Nanobody variants against zebrafish Lrrc39

The target was leucine-rich repeat-containing protein 39 (Lrrc39) from Danio rerio. The nanobody's site was a stretch of target loops rich in charged and polar side chains, with a few hydrophobic ones among them. All structures and binding outcomes described here were predicted by computation, and none was measured in an experiment.

Target sequence: MTGVTVCCGTVNSIKALWETRIKKTKDDLKKEKEQKDRRAVGRLTGAWEDRIILAKLKEKIVTEEGRVILRIEKEEWKTLPPALVQLSQIQEWQLHRIGLQRIPRFISSFQSLIVLDLSRNSVTEIPKEIGKLTRLRELLLSYNRVSYVPEELGCCENLEKLELAMNRDLDELPTQLSNLKKLSHLDLSMNQFTTIPDCVVNLPSLEWLDMGSNILETLPDNIHRMEKLHTLWLPRNELEYLPDNISRMKSLDTLVLSKNKLRDIPPLMEGMSNLRFVNFRDNPLTYDVTLPDLNEDVEEEENDREMFGREFMNFYIQEARKRGSQNFTSVLNVMLEGVSETA

Starting nanobody: EVQVVESGGGLVQPGGSLRLSCAASGFTFSSGSYAMAWYRQAPGNQHERVAIITMRGNTWYRDSVKGRFTISRDNAKNTGYLQMNSLKSEDTAVYYCATQYFLETYWRPELDYWGQGTQVTVSS

Computed backbone of the complex, before any changes:
């Protein structure tokens, strides 16, 4: 019956079956190889990319005056790679105009960090991990987009300089900022502060404060608690008056109040013996006062008299007293009816 | 062009209330870093700032109006408000809405952009 097994049909059916199984086996083996190759390439590429990134970062390290510095400028680094943690002995970050969007949470691994300069980036947040940087002396974040300062910044016990100028939306600080016992330099200019925060007034070592180009209406009555403050920049605000206690700021050397809404100058400011530079330009002062002409034998430039400003301040105060007395005398004469004022 | 327009002024008796509105155009409150303020000017006086609200929603009030006036804004309606309660004759003035505003290429911190004002008169 072998000839009836349909020799052509049976042989062809068996051949087709073997060819189908051979093809399927080849396809399965090809799939397995392609998947295996993809995994191997992915693993090697990732490790190789980390080594390349780390090598790039090592090229950005310089040593100056015994400090190890990471310096990147005008090169796009929107984020910082985690591989950077392998360089945790870096003492300064100087990262300018790199488009950085975040301070990485792994910043806490940089326990040797003394200077964190991220000026002119796009940073939106200061992470809570900043408080782990107990050796940090300078935090520079001017020209960023920071709208909130975490209370943990108060844990940076060695911080001496904080710059947050031109962050636009910044309008308050955490009360814990007063814990910064070494903070001597604070720049909060070009923000939305409506007052000097109490935590700033309570900084025991503050020597230099810039709050220019904010929306300050008043200064705190207790401003004299800033006993070490020698420089106070307040131009381009909405200040209507100065508190009398400003005259008790015995260390104050430089006071800039240009472009405010001041009507008068507190008379007790005449007694501020350390005040060398004071600027009242572009304020709607009640009295229009011009300094007396100098003799021809005085060759100081007019700019120097305006820049120092103390002569103008004292002259204004004296003129305000004189003109105020004349007004009071006129009112008194009307009230007393026919009584001549005795000199 | 950035504009703000005040409304809601009028005549009220002492102890009465008014709500002033400040409608903004040429920008949106939600798109910029800016503060919005209310000023007032009585005849013969200079402008005085009554209240301000920052972009983040923090507020400041002049001592003479604390507890009586409330500043707010509705970013969806592009409108700021001043709710004035327990009005006194000393509150009689022209009230102005003022704003700083942000252009993407330029930051202006000053409150330079003012409306035409709305009269508030408190008298019996």
């Amino acid at each position: 019956m072998t000839g009836v097994t349909v020799c052509c049909g049976t042989v062809n059916s068996i051949k087709a079956l073997w060819e189908t199984r051979i093809k399927k086996t080849k396809d399965d083996l090809k799939k397995e190889k392609e998947q295996k190759d993809r995994r191997a390439v992915g693993r090697l590429t990732g490790a190789w990319e980390d080594r390349i990134i780390l090598a790039k970062l090592k090229e950005k390290i310089v040593t100056e005056e015994g400090r190890v510095i990471l310096r990147i400028e005008k090169e796009e680094w929107k984020t910082l790679p985690p591989a950077l943690v392998q360089l945790s002995q870096i003492q300064e970050w100087q990262l300018h105009r790199i488009g950085l969007q975040r301070i990485p949470r792994f910043i806490s691994s940089f326990q040797s960090l003394i200077v964190l300069d991220l000026s002119r980036n796009s940073v939106t947040e200061i992470p809570k991990e900043i408080g782990k940087l107990t050796r940090l002396r300078e935090l520079l974040l001017s020209y960023n987009r920071v709208s909130y300062v975490p209370e943990e910044l108060g844990c940076c016990e060695n911080l001496e300089k904080l710059e947050l100028a031109m962050n636009r939306d910044l309008d308050e600080l955490p009360t814990q900022l007063s814990n910064l016992k070494k903070l001597s330099h604070l720049d909060l200019s070009m923000n939305q502060f409506t007052t000097i925060p109490d935590c700033v007034v309570n900084l025991p070592s503050l020597e230099w404060l810039d709050m220019g180009s904010n929306i300050l209406e008043t200064l705190p009555d207790n401003i004299h608690r800033m006993e070490k403050l020698h420089t106070l920049w307040l131009p381009r605000n909405e200040l209507e008056y100065l508190p009398d206690n400003i005259s008790r700021m015995k260390s104050l050397d430089t006071l800039v109040l240009s472009k405010n809404k001041l009507r008068d100058i507190p008379p007790l400011m005449e007694g501020m013996s350390n005040l060398r530079f004071v600027n009242f330009r572009d304020n709607p002062l009640t009295y229009d006062v011009t300094l007396p002409d100098l003799n021809e034998d005085v060759e100081e430039e007019e700019n120097d008299r305006e820049m120092f400003g103390r002569e103008f301040m004292n002259f204004y105060i004296q003129e305000a007293r004189k003109r105020g007395s004349q007004n009071f005398t006129s009112v008194l004469n009307v009230m007393l009816e026919g009584v001549s004022e005795t000199a | 062009e950035v504009q703000v327009v005040e409304s809601g002024g009028g005549l009220v008796q002492p102890g009465g209330s008014l709500r002033l509105s400040c409608a903004a155009s040429g920008f949106t409150f939600s798109s910029g870093s800016y503060a919005m303020a209310w000023y007032r000017q009585a005849p013969g006086n200079q402008h005085e700032r009554v209240a301000i609200i920052t972009m983040r929603g923090n507020t400041w009030y002049r001592d003479s109006v604390k507890g009586r006036f409330t500043i707010s804004r509705d970013n969806a309606k592009n409108t700021g408000y001043l709710q004035m309660n327990s009005l006194k004759s000393e509150d009689t003035a022209v009230y102005y809405c003022a704003t700083q505003y942000f252009l993407e290429t330029y930051w202006r911190p000053e409150l330079d952009y003012w409306g035409q004002g709305t009269q508030v008169t408190v008298s019996s």

Residues were numbered sequentially along each chain, without an antibody numbering scheme. On the target, acidic Asp169, Asp171 and Glu172 lay next to Arg168. The site ran on through Gln192, Thr194 and Ile215 to another acidic group, Glu217, Glu238 and Glu240. Each mutant was made from, and compared with, the baseline, meaning the best design up to that point.

1. Arg56Tyr, in CDR2, came out far behind the starting design in the prediction. The arginine had formed a salt bridge with target Asp171, hydrogen-bonded to Ser147 and rested against Asp169. With tyrosine, the nanobody could not be placed reliably on the target. Losing a positive charge beside this acidic loop was a likely cause, and Arg56 stayed.

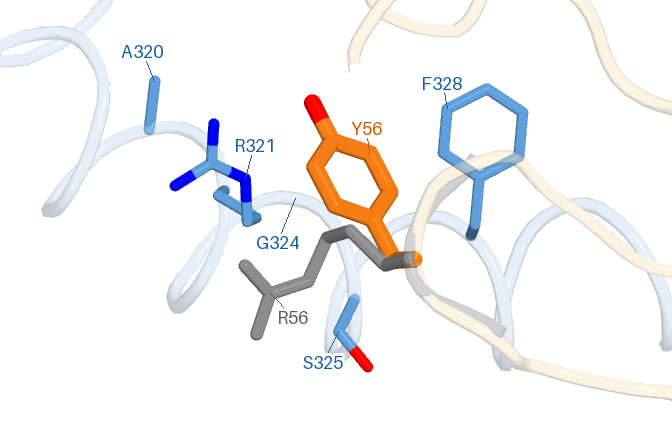
Arg56Tyr, with the old binder laid onto the new pose, showing the old side chain in gray, the new one in orange and target residues, including Arg321, Ser325 and Phe328, in blue. Only one of the repeated predictions is pictured each time, with dashes for its possible hydrogen bonds; only those that persist from model to model count as bonds in the text.

2. Tyr34Pro + Arg56Tyr also fell far behind in the prediction. Binder Tyr34, in CDR1, had only grazed target Gln192, whereas the edit at 56 again removed the arginine that bonded to target Ser147 and Asp171. No dependable binding orientation emerged. Arg56Tyr had been enough to do this alone, so the proline's effect could not be read, and both edits were dropped.

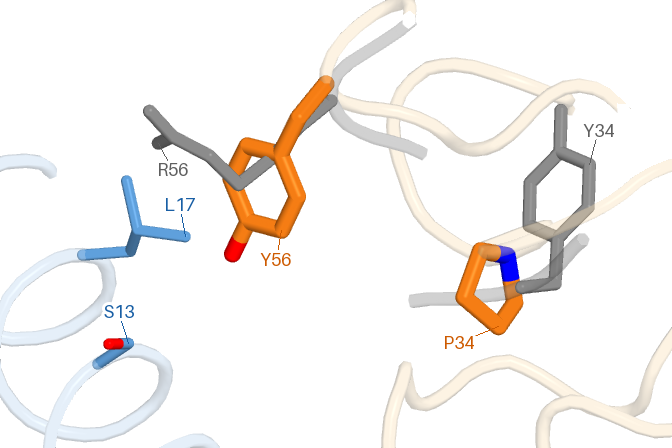
Tyr34Pro + Arg56Tyr, with the old binder laid onto the new pose and target Ser13 and Leu17 drawn.

3. With Ser33Tyr, in CDR1, the prediction put the mutant behind the baseline. The serine had made no consistent contact, while the tyrosine lay against target Arg168 and Asp169. The added contact did not explain the loss, though covering charged groups with a ring may have cost more in displaced water than it returned. Ser33 was retained.

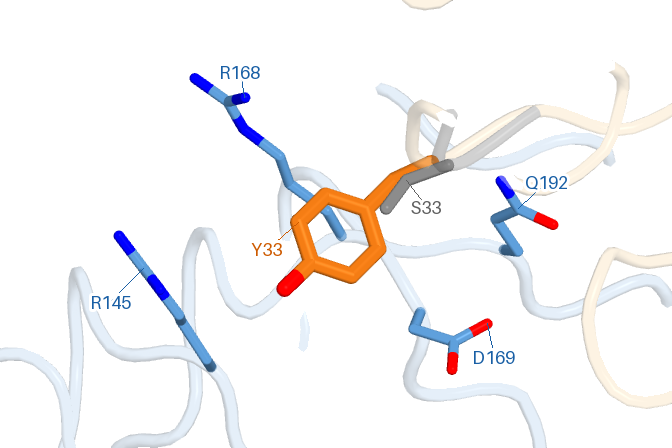
Ser33Tyr with target Arg145, Arg168, Asp169 and Gln192.

4. Arg56Lys + Trp60Asn, both in CDR2, came out ahead in the prediction and became the baseline. Lysine kept the salt bridge to target Asp171 and the hydrogen bond to the Ser147 backbone, gave up the bond to that serine's side chain, and added a salt bridge to Glu172. At binder position 60, the smaller asparagine still touched target Thr194 but no longer reached Glu217, and binder Ile52 now met Thr194 too. Neither edit was tested alone, but the result fitted the idea that position 56 needed a positive charge.

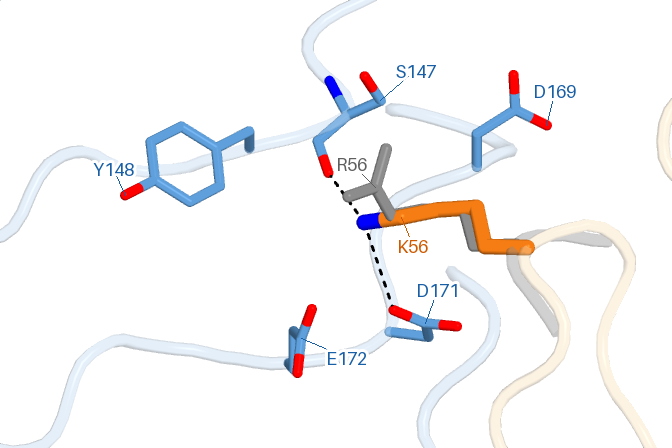
Arg56Lys with target Ser147, Asp169, Asp171 and Glu172.

5. Gln100Lys, in CDR3, moved far ahead in the prediction and was carried forward. Glutamine had hydrogen-bonded to target Gln192. Lysine instead lay along Ile215 and formed a salt bridge with Glu238, an arrangement suited to its hydrocarbon stem and charged tip. Binder Thr54 and Phe102 picked up contact with target Gln192, while binder Trp107 lost contact with target Met166, Arg168 and Met190. The new charge pair probably outweighed those losses.

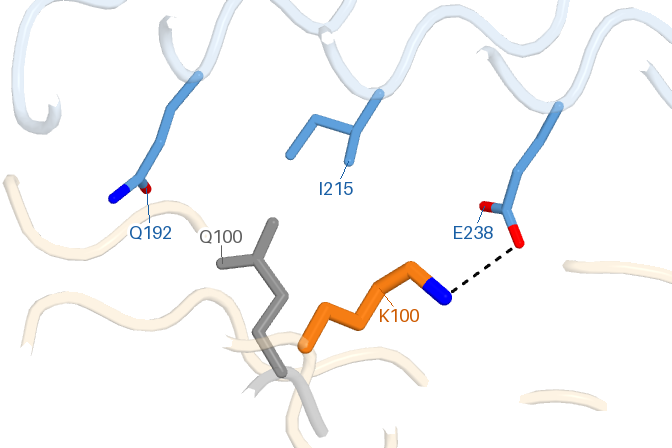
Gln100Lys with target Gln192, Ile215 and Glu238.

6. Ile52Tyr, in CDR2, left the mutant far behind in the prediction. Both side chains sat against target Thr194 and Ile215, but the surrounding contacts shifted. Binder Ser33, which by now engaged the target, lost its contact with Arg168 and its hydrogen bonds to Asp169 and Gln192, although binder Met55 and Asn58 gained contacts. The larger ring may have pushed the neighboring loops out of their better fit, and Ile52 was kept.

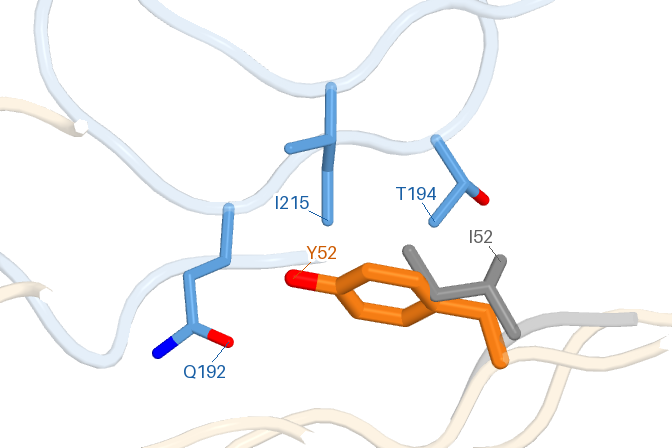
Ile52Tyr with target Gln192, Thr194 and Ile215.

7. Tyr106Gly, in CDR3, finished ahead in the prediction and entered the baseline. Tyrosine had rested on target Met190 and Ser213, whereas glycine only brushed Met166 and Met190. The contacts alone did not account for the gain. Removing the ring, or giving the backbone glycine's freedom, may have let CDR3 settle with less strain.

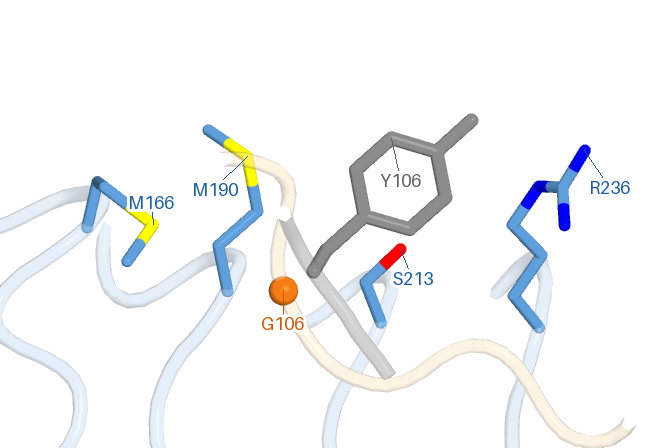
Tyr106Gly with target Met166, Met190, Ser213 and Arg236.

8. Lys100Trp came out behind the baseline in the prediction. Tryptophan covered target Ile215 and Glu238 and hydrogen-bonded to the glutamate, but the salt bridge was gone. Binder framework residue Tyr39 also lost its hold on Glu238, while binder Arg49 gained a salt bridge to target Glu217. Lysine had now outranked both neutral residues tried here, which suggested that charge mattered more than bulk, and it stayed.

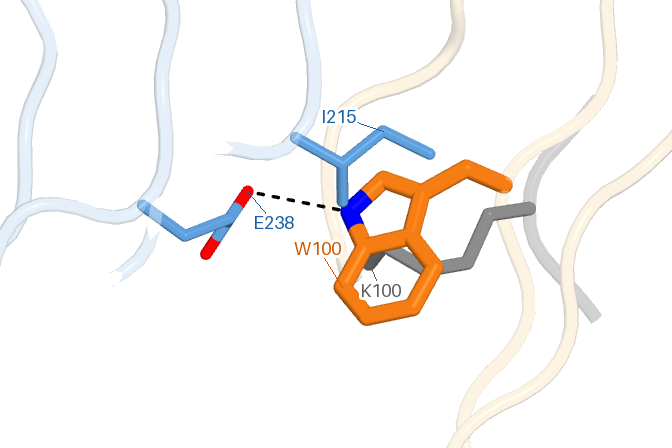
Lys100Trp with target Ile215 and Glu238.

9. Phe102Gln + Leu103Asp, in CDR3, came out about level in the prediction and was not kept. Phenylalanine had lain against target Asn191, Gln192 and Ile215. Glutamine instead leaned on Arg168 and hydrogen-bonded to the backbones of Arg168 and Asn191. Binder position 103 hardly reached the target with either residue. Polar bonds may have roughly repaid the lost aromatic packing, though the paired edits left this uncertain.

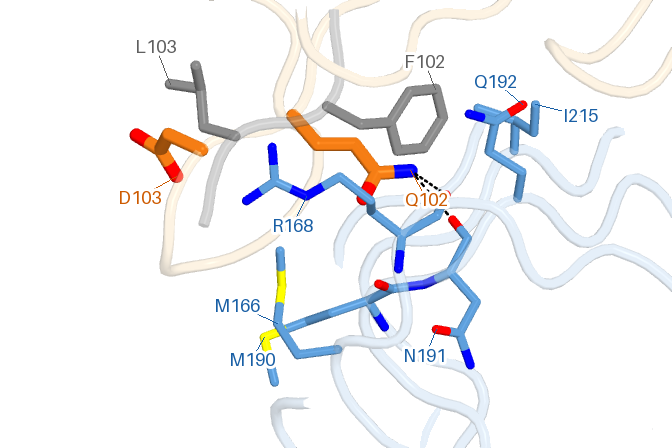
Phe102Gln + Leu103Asp with target Met166, Arg168, Asn191, Gln192 and Ile215.

10. For Ser31Asp + Tyr34Leu, in CDR1, the prediction showed little change, and the baseline stood. Binder position 31 went from a glancing contact with target Arg168 to a hydrogen bond, but through its own backbone, so the new acid formed no salt bridge. Leucine lost the tyrosine's faint contact with target Gln192. Neither side chain appeared to carry much of the interface.

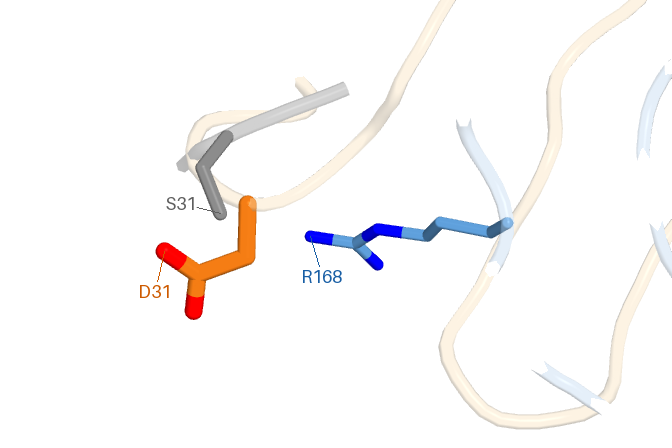
Ser31Asp with target Arg168.

11. Phe102Trp + Leu103Ser edged slightly ahead in the prediction, and both edits were carried forward. Tryptophan preserved the packing against target Asn191, Gln192 and Ile215, extended it to Arg168, and hydrogen-bonded to the Asn191 backbone. Its own backbone also bonded to Arg168. Serine, like leucine, only skimmed target Met166 and Arg168. A ring able both to pack and to donate a hydrogen bond offered a plausible explanation, but the two edits were not separated.

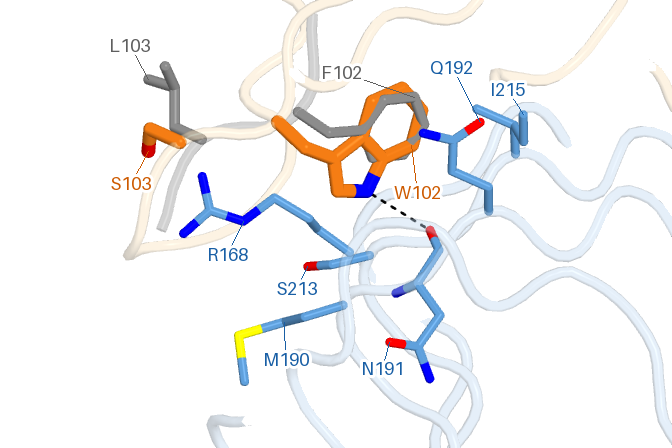
Phe102Trp + Leu103Ser with target Arg168, Asn191, Gln192 and Ile215.

12. Met55Gly, in CDR2, ran about even with the baseline in the prediction and was set aside. Methionine's contact with target Asp169 disappeared, while the hydrogen bond from the binder backbone to target Gln192 survived. The long hydrophobic side chain apparently added little at this polar spot.

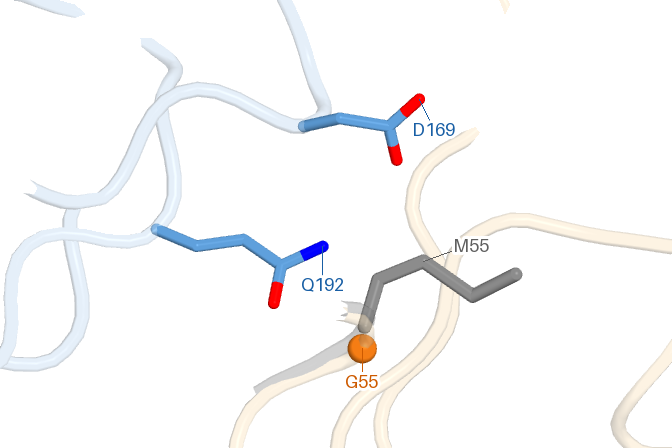
Met55Gly with target Asp169 and Gln192.

13. Met55Ser came out slightly ahead in the prediction and became the baseline. Serine retained the backbone bond to target Gln192, and its hydroxyl added hydrogen bonds to Asp169 and Gln192, which glycine could not offer. Binder Ser33 meanwhile lost its bonds to target Gln192 and the Arg168 backbone, a trade that may have kept the gain small.

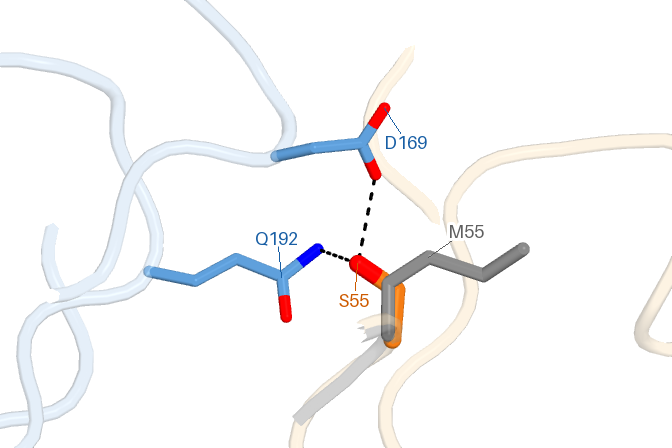
Met55Ser with target Asp169 and Gln192.

14. Ser55His landed roughly level in the prediction, so serine stayed. Histidine kept the backbone bond to target Gln192 and rested against Asp169 without the hydroxyl's hydrogen bonds, while binder Ser33 regained its bonds to the target. Binder positions 33 and 55 seemed able to compensate for each other, which would fit the small differences among all the residues tried at 55.

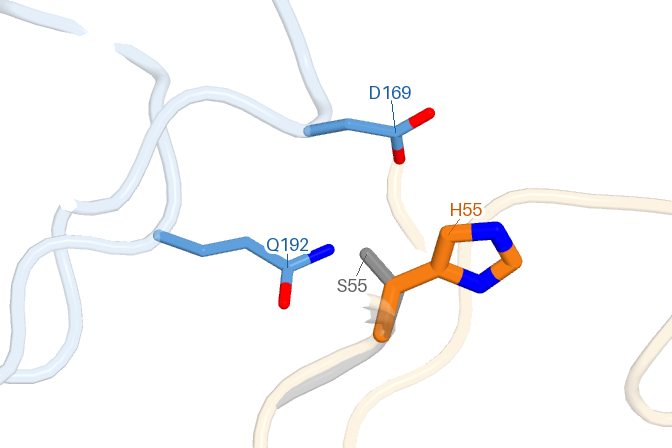
Ser55His with target Asp169 and Gln192.

15. Ser103Glu, in CDR3, made no clear difference in the prediction and was not adopted. Like serine, glutamate had only marginal contact with target Met166 and Arg168. It formed no salt bridge with the arginine, so an opposite charge nearby was apparently not enough.

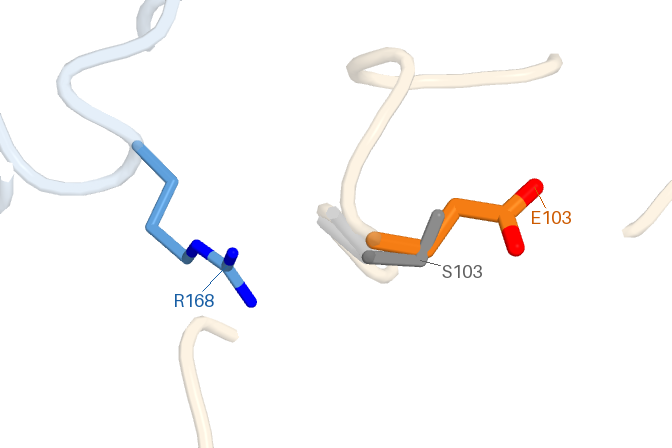
Ser103Glu with target Arg168.

16. Tyr61His + Ser103Gln came out neither ahead nor behind in the prediction, leaving the baseline unchanged. Binder position 61, in CDR2, had no lasting target contact with either ring, and glutamine at 103 remained at the fringe of target Met166 and Arg168. Both positions seemed too peripheral to matter much.

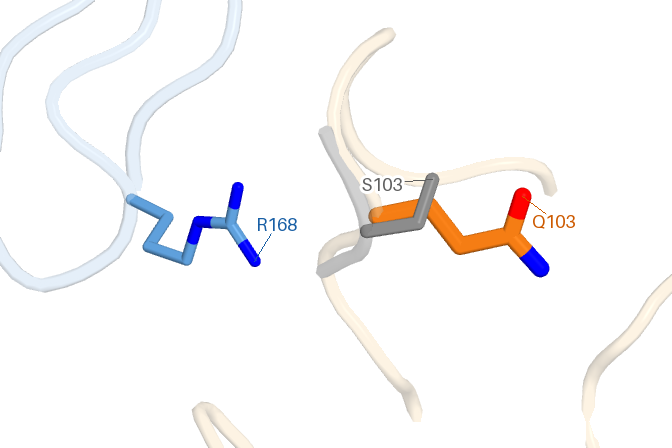
Ser103Gln with target Arg168.

The best design overall was mutant 13, which carried Met55Ser + Arg56Lys + Trp60Asn + Gln100Lys + Phe102Trp + Leu103Ser + Tyr106Gly. It came out far ahead of the starting nanobody in the prediction, and its interface was modelled with confidence.

Final nanobody: EVQVVESGGGLVQPGGSLRLSCAASGFTFSSGSYAMAWYRQAPGNQHERVAIITSKGNTNYRDSVKGRFTISRDNAKNTGYLQMNSLKSEDTAVYYCATKYWSETGWRPELDYWGQGTQVTVSS

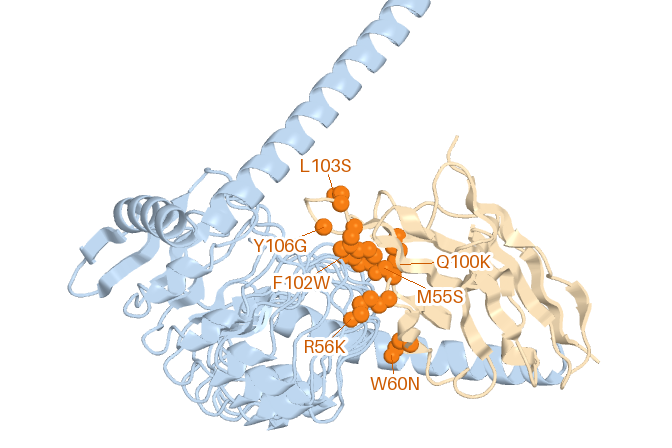
The whole final complex, with the target in pale blue, the binder in pale orange and the side chains that differ from the start as orange spheres.

The predictions favored a binder that brought positive charge to both acidic parts of the site, with Lys56 facing target Asp171 and Glu172, and Lys100 facing target Glu238. The binder framework supported the latter region, where Tyr39 and Arg49 engaged target Glu238 and Arg62 paired with target Glu217 and Glu240. Between the acidic groups, the favored design set a compact hydrophobic Ile52 against target Thr194 and Ile215, and an aromatic Trp102 across target Arg168, Asn191, Gln192 and Ile215. Small polar side chains at binder positions 33, 54, 55 and 58 supplied hydrogen bonds to target Asp169, Asp171 and Gln192. Glycine was preferred to tyrosine at binder position 106, while positions 55 and 103 tolerated varied residues. The changes to avoid, according to the predictions, were large aromatic rings at binder positions 33 and 52, or in place of the positive charges at 56 and 100.